Interviewer: The target is a histidine kinase from Pseudomonas, possibly just one domain of it: MHQPYVLIHQARPSHQILLHQALNAQGMFHVRISETSADLDACLNADHRPDLLILDHAMPTRAGLALLEQQHRTRALLFVGQATPERRNLAQEARNRGLWVLAELPWPLSMPSLQRALQALQVRPWRRIQTVTSAPHAH

The starting nanobody, numbered sequentially along its chain, is: QVQLQESGGGLVQPGGSLRLSCAASGSGVRLSTMGWYRQAPGKQRELVAAINSSGSTGYADSVKGRFTISRDNAKNTVYLQMNSLKPEDTAVYYCTALSSSSFRLYWGQGTQVTVSS

Predicted complex (target, then binder):
Amino acid sequence: MHQPYVLIHQARPSHQILLHQALNAQGMFHVRISETSADLDACLNADHRPDLLILDHAMPTRAGLALLEQQHRTRALLFVGQATPERRNLAQEARNRGLWVLAELPWPLSMPSLQRALQALQVRPWRRIQTVTSAPHAH
Amino acid sequence: QVQLQESGGGLVQPGGSLRLSCAASGSGVRLSTMGWYRQAPGKQRELVAAINSSGSTGYADSVKGRFTISRDNAKNTVYLQMNSLKPEDTAVYYCTALSSSSFRLYWGQGTQVTVSS
Repeated sequence: MHQPYVLIHQARPSHQILLHQALNAQGMFHVRISETSADLDACLNADHRPDLLILDHAMPTRAGLALLEQQHRTRALLFVGQATPERRNLAQEARNRGLWVLAELPWPLSMPSLQRALQALQVRPWRRIQTVTSAPHAH
Repeated sequence: QVQLQESGGGLVQPGGSLRLSCAASGSGVRLSTMGWYRQAPGKQRELVAAINSSGSTGYADSVKGRFTISRDNAKNTVYLQMNSLKPEDTAVYYCTALSSSSFRLYWGQGTQVTVSS
């Protein structure tokens, strides 16, 4: 069994701790924190890439869009926080680019909602290790 | 590996102040973000405050304006200054820290704060 590698990209220290603890409570222990764009770039360009990238839904729009333009290196995205109404919805921009957005979760985190999003990721973790024909097991 | 030791808890009257300290010890681990949780009897643990290595902070709404988190990076120590204490601040306070070099969240054993006349 393969533990998903989760990268949390959050600048706010309270969000870093809350998300890390919430992931640990769900049995996910392969968790790394990134708080700057440079840290994020280093993590995404390493040989061991994250299965899930958790982003701040309120991150600056320019930084978010730049990230999405190069975000073919992570299997799935999760947005936490509230989108600013007067700005582009980064989660929708990710979907428009064909990226897999597991969920958009507000603060405070709902543990049942987080659990449901993470279960979707766990349906496929072994397929990364063994390349088999993806016969249609869509549902 | 890393051990977190809280100190400074105790009994204090409403309106009073208390300063918590948490010192990290151990070899080979560098800490990034440190923080404080609290757990009152019969309640869920809640994050109170957090601070990263560059000094950026975050607070729970229930303590904003009354509590201040700070750190001394040279001593690997985080502090929580608690002013204008109320009976609802009564809890066990736990220090936490994230490692920059491992995938672990570390926890202290907790220190009791009791606000009562």

Designer: All structures and changes in binding here are predictions, not measurements.

Interviewer: The first trial pairs G58→N in the binder's CDR2 with L98→I in CDR3. What happens?

Designer: The pair is predicted to be beneficial and becomes the running best. G58 only grazes target P13, whereas asparagine rests against P13 and S14 and hydrogen-bonds to the side chain and backbone of S14. I98 keeps leucine's contacts with target I17, H20 and I33 but loses Q16. The new hydrogen bonds are a plausible cause, though neither change is tested alone.

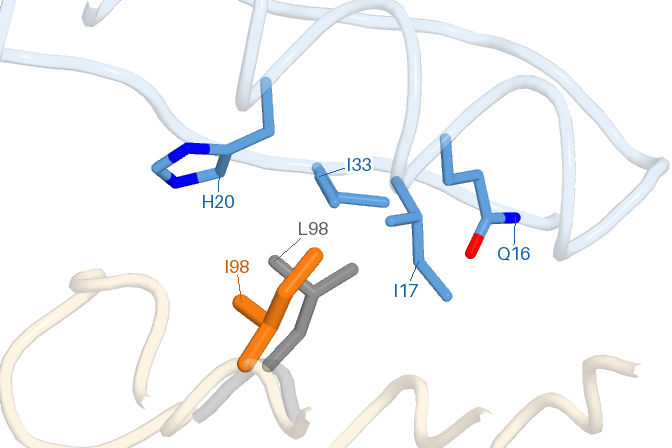
L98→I beside target Q16, I17, H20 and I33, with the old side chain gray, the new one orange and the target's residues blue. Throughout, dashed lines are the polar contacts of just the one model drawn; a bond that most other predictions lack is treated as absent in the text.

Interviewer: What about I98→L with R104→N, both in CDR3?

Designer: Together they are predicted to be deleterious, so the running best stands. Leucine regains target Q16, and residue 104 only brushes target H20 either way. The contacts don't explain the decline; leucine's shape or the lost positive charge could be responsible.

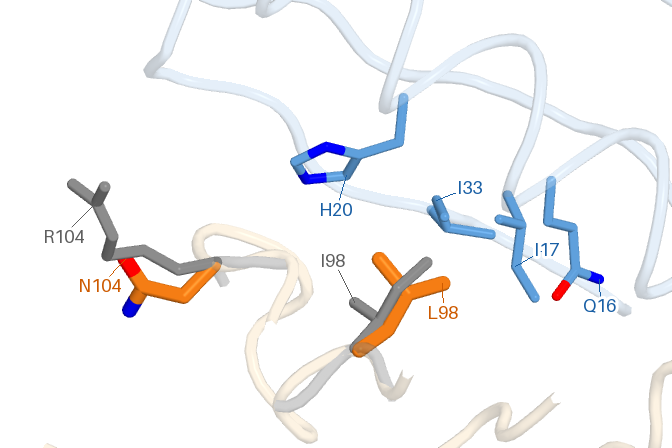
I98→L and R104→N, with target Q16, I17, H20 and I33.

Interviewer: How does T33→I in CDR1 fare?

Designer: The prediction is deleterious, and threonine stays. T33 lies against target P13 and I17 and hydrogen-bonds to Q16. Isoleucine touches target Q16, I17 and I33, but gives up P13 and has no hydroxyl for that bond. This partly polar spot seems to suit threonine's small size and mixed character.

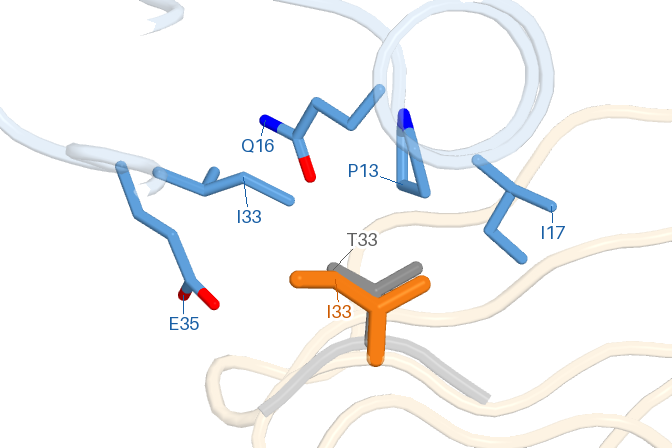
T33→I among target P13, Q16, I17, I33 and E35.

Interviewer: And F103→H in CDR3?

Designer: That change is predicted to be beneficial and joins the running best. Phenylalanine leans on target R32, with a backbone hydrogen bond to H20. Histidine loses that bond at this stage, but stays against R32 and hydrogen-bonds to it. A ring that can accept a hydrogen bond probably suits arginine better than a purely nonpolar one.

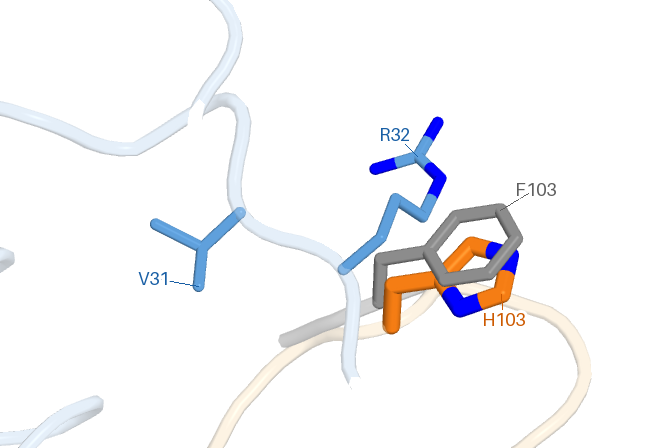
F103→H next to target V31 and R32.

Interviewer: What does N52→S do in CDR2?

Designer: It is predicted to be neutral, so N52 remains. Like asparagine, serine touches target P13 and hydrogen-bonds to E35. It packs less against E35, but the binder's S54 and S56 add hydrogen bonds to that glutamate, which may compensate.

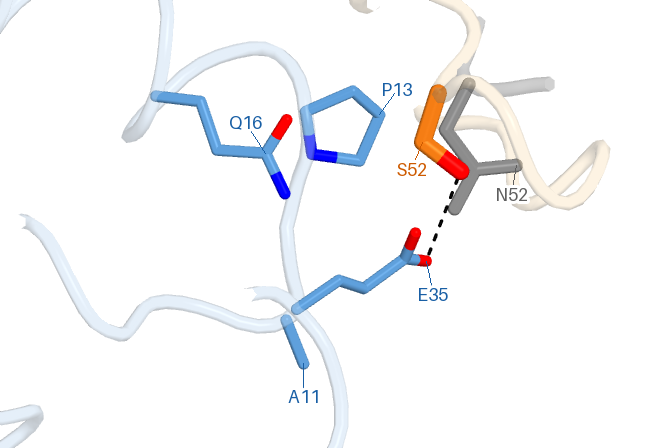
N52→S with target A11, P13, Q16 and E35.

Interviewer: Next door, what about S53→R?

Designer: Arginine is predicted to be beneficial and is carried forward. Neither residue makes a lasting contact with the target, so the contacts offer no explanation. Longer-range attraction to target E35 is conceivable, but speculative.

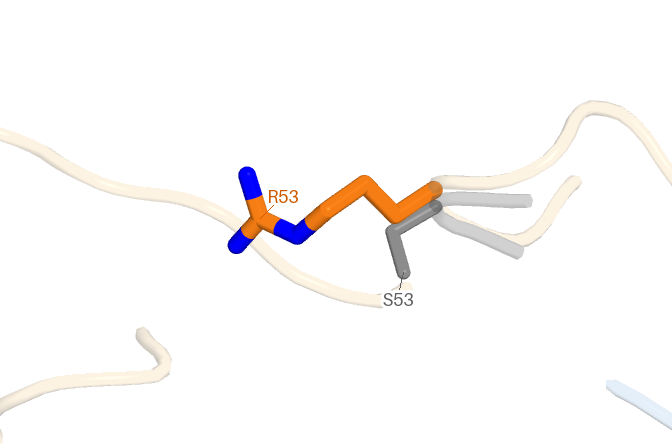
S53→R, with no target residue near enough to be drawn.

Interviewer: With R53 in place, how does N52→S fare?

Designer: Again the prediction is neutral, and the running best keeps asparagine. Both residues meet target P13 and hydrogen-bond to E35. With serine, binder S54 also bonds to E35, and binder Y37 to target Q21, without a net gain. Either small hydrogen-bond donor appears to serve here.

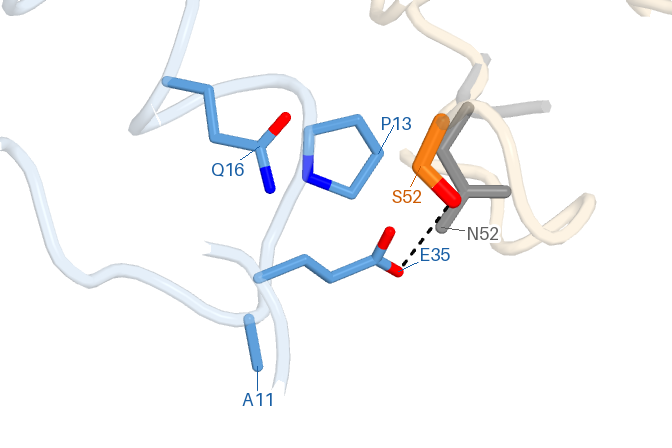
N52→S in the design carrying R53, with target A11, P13, Q16 and E35.

Interviewer: What comes of S56→F in CDR2 together with I98→Q?

Designer: This combination is predicted to be strongly deleterious, and both changes are dropped. Residue 56 scarcely reaches target P13 before or after. Where isoleucine sits against target H20 and I33, glutamine touches Q16, I17 and I33 and hydrogen-bonds to H20 and the Q16 backbone. Meanwhile, binder H103 loses its bond to target R32. Burying an amide among nonpolar side chains may cost more than the new bonds repay, though F56 could share the blame.

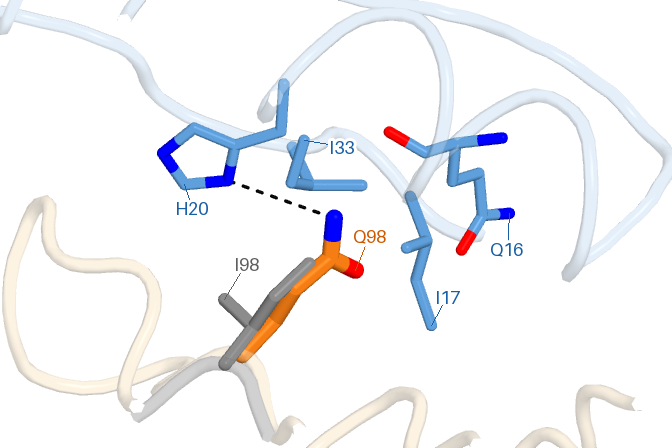
I98→Q amid target Q16, I17, H20 and I33.

Interviewer: And L105→T in CDR3?

Designer: Threonine is predicted to be deleterious, so leucine is retained. L105 lies across target H20 and Q21, on a helix. Threonine keeps the Q21 contact and hydrogen-bonds to H20 and N24, while binder Y37 and T96 gain bonds to Q21. Such bonds compete with water, and apparently don't replace leucine's nonpolar cover.

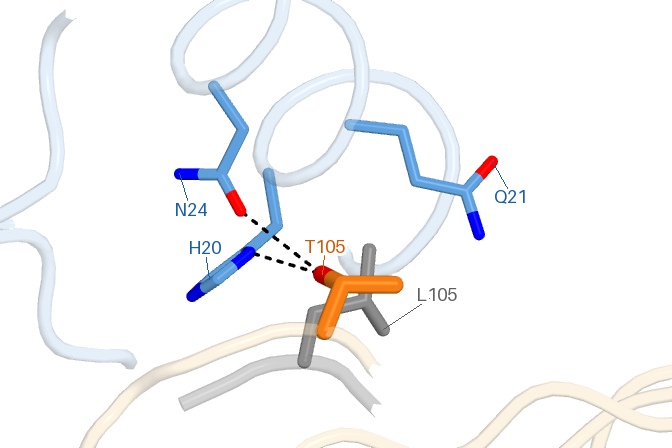
L105→T facing target H20, Q21 and N24.

Interviewer: What happens with S32→G in CDR1 and S101→R in CDR3?

Designer: The predicted effect is beneficial, and both enter the running best. Residue 32 has no persistent target contact in either form, and R101 just skims target R32, which serine doesn't reach. Elsewhere, binder I98 gains contact with target Q16, and H103 settles against target I33 and hydrogen-bonds to its backbone. The loops may be better seated, but the credit can't be assigned to either change.

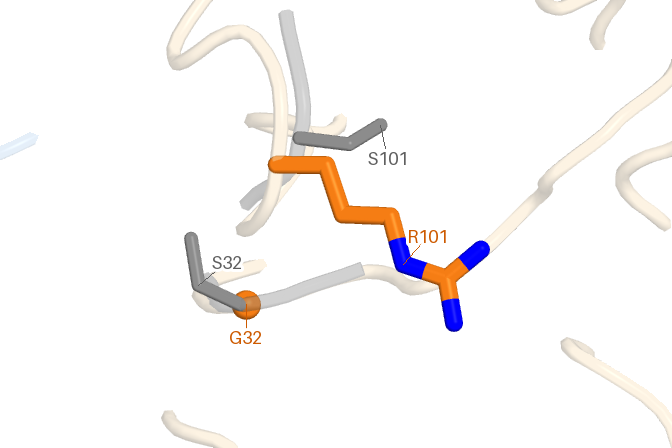
S101→R and S32→G, with no target residue close enough to appear.

Interviewer: How about N58→I in CDR2?

Designer: It is predicted to be strongly deleterious, and N58 stays. Asparagine nestles against target R12, P13 and S14, hydrogen-bonding to the side chain and backbone of S14. Isoleucine still touches R12 and S14 but loses P13 and those bonds. Binder L47 also loses target I17 and L18, and N52 its bond to E35. I infer that the amide anchors this region by satisfying polar groups at the start of the helix.

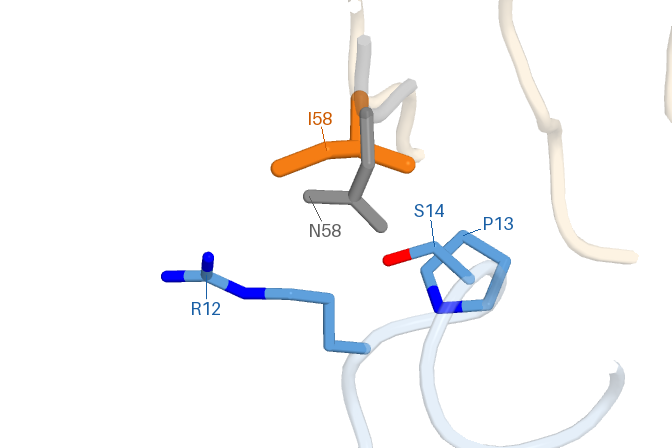
N58→I beside target R12, P13 and S14.

Interviewer: What of T57→L in CDR2 with L105→Y?

Designer: The prediction for the pair is strongly deleterious, so neither is kept. Residue 57 remains at the fringe of target P13. Tyrosine keeps leucine's contact with target H20 but trades Q21 for I17. Binder I98 loses target Q16 and I17, and H103 loses its bond to the target I33 backbone. The bulky ring may displace CDR3, though its effect isn't separated from that of L57.

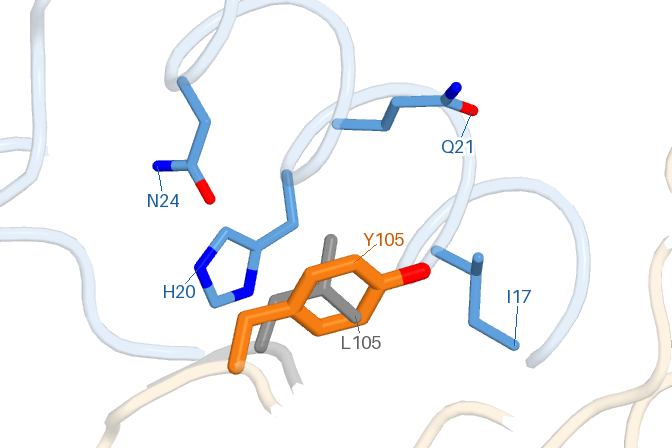
L105→Y with target I17, H20, Q21 and N24.

Interviewer: And S56→Y alone?

Designer: Tyrosine is predicted to be neutral, leaving the running best unchanged. It rests on target P13, which serine hardly reaches, while binder N52 loses its packing against E35. An aromatic ring seems tolerated here, which points toward Q98 as the likelier problem in the earlier pair, although tyrosine is not phenylalanine.

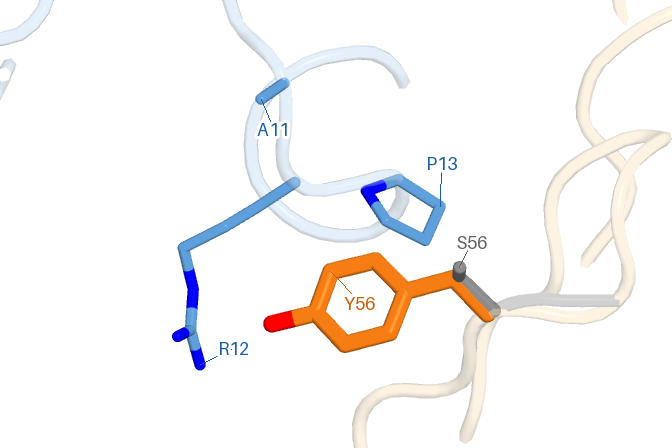
S56→Y near target A11, R12 and P13.

Interviewer: What does T33→E do in CDR1?

Designer: Glutamate is predicted to be strongly deleterious and is discarded. It touches target I17 and I33, but loses threonine's contact with P13 and hydrogen bond to Q16. It also puts a negative charge close to target E35, and binder N52 loses its bond to that residue. Repulsion probably compounds a poor fit.

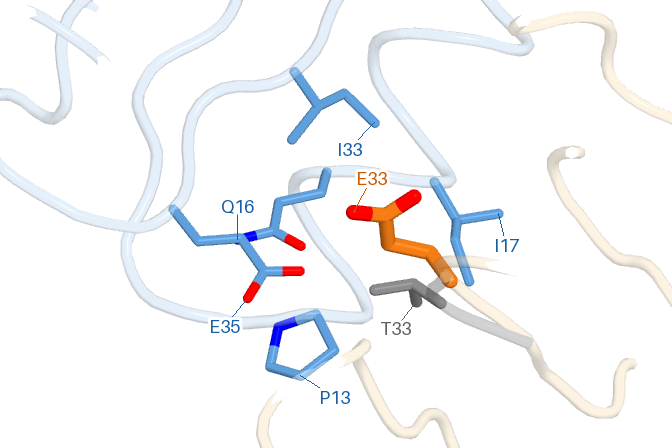
T33→E among target P13, Q16, I17, I33 and E35.

Interviewer: And T33→N with G35→A, also in CDR1?

Designer: These are predicted to be strongly deleterious together, so the running best holds. Asparagine preserves threonine's contacts with target P13 and I17 and its bond to Q16, and adds a bond to the P13 backbone. Alanine presses on I17, which glycine only grazes. However, binder L47 loses target I17, N58 loses P13 and I98 loses Q16. The added methyl may wedge the surfaces apart, or asparagine may fit poorly; the trial can't distinguish these.

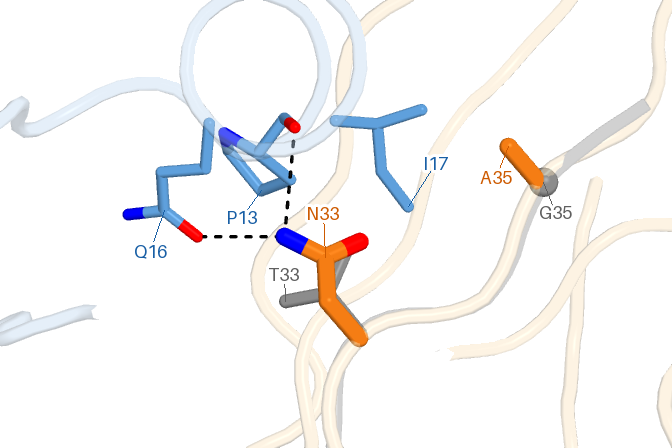
T33→N and G35→A, with target P13, Q16 and I17.

Interviewer: Which design is best overall?

Designer: The one carrying S32→G, S53→R, G58→N, L98→I, S101→R and F103→H. It is predicted to bind far better than the start, with a confidently modelled interface: QVQLQESGGGLVQPGGSLRLSCAASGSGVRLGTMGWYRQAPGKQRELVAAINRSGSTNYADSVKGRFTISRDNAKNTVYLQMNSLKPEDTAVYYCTAISSRSHRLYWGQGTQVTVSS

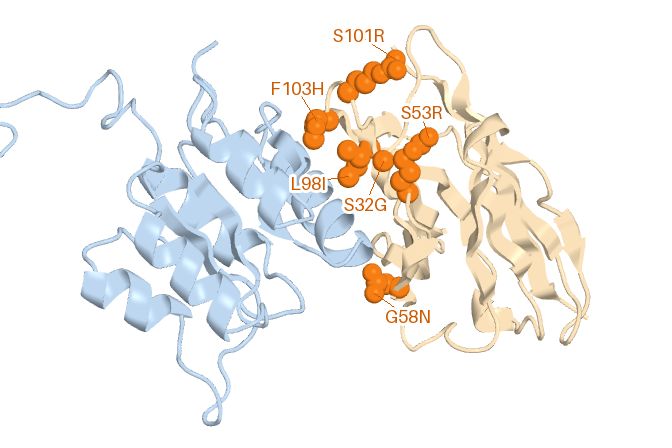
The whole final complex, with the target pale blue, the binder pale orange and side chains that differ from the start as orange spheres.

Interviewer: So what does this target want from a binder?

Designer: The predictions favor close, largely nonpolar cover of the target helix from P13 to Q21. Binder Y37, L47, T96 and I98 surround I17, A50 meets P13 and S14, and L105 and W107 cover Q21. Isoleucine at 98 and leucine at 105 fare best among the designs tried.

Around that patch, they favor specific polar partners: threonine at 33 for target Q16, asparagine at 58 for S14, asparagine or serine at 52 for E35, and histidine at 103 for R32 and the I33 backbone. R53 and the G32 and R101 pair help for less clear reasons.

They argue against negative charge near target E35, nonpolar replacements at binder 33 or 58, and a small polar residue at 105. Less certainly, because these come from paired changes, they disfavor a polar residue at 98 and extra bulk at 35 or 105. Added hydrogen bonds alone don't ensure a predicted gain, especially when neighboring contacts are lost.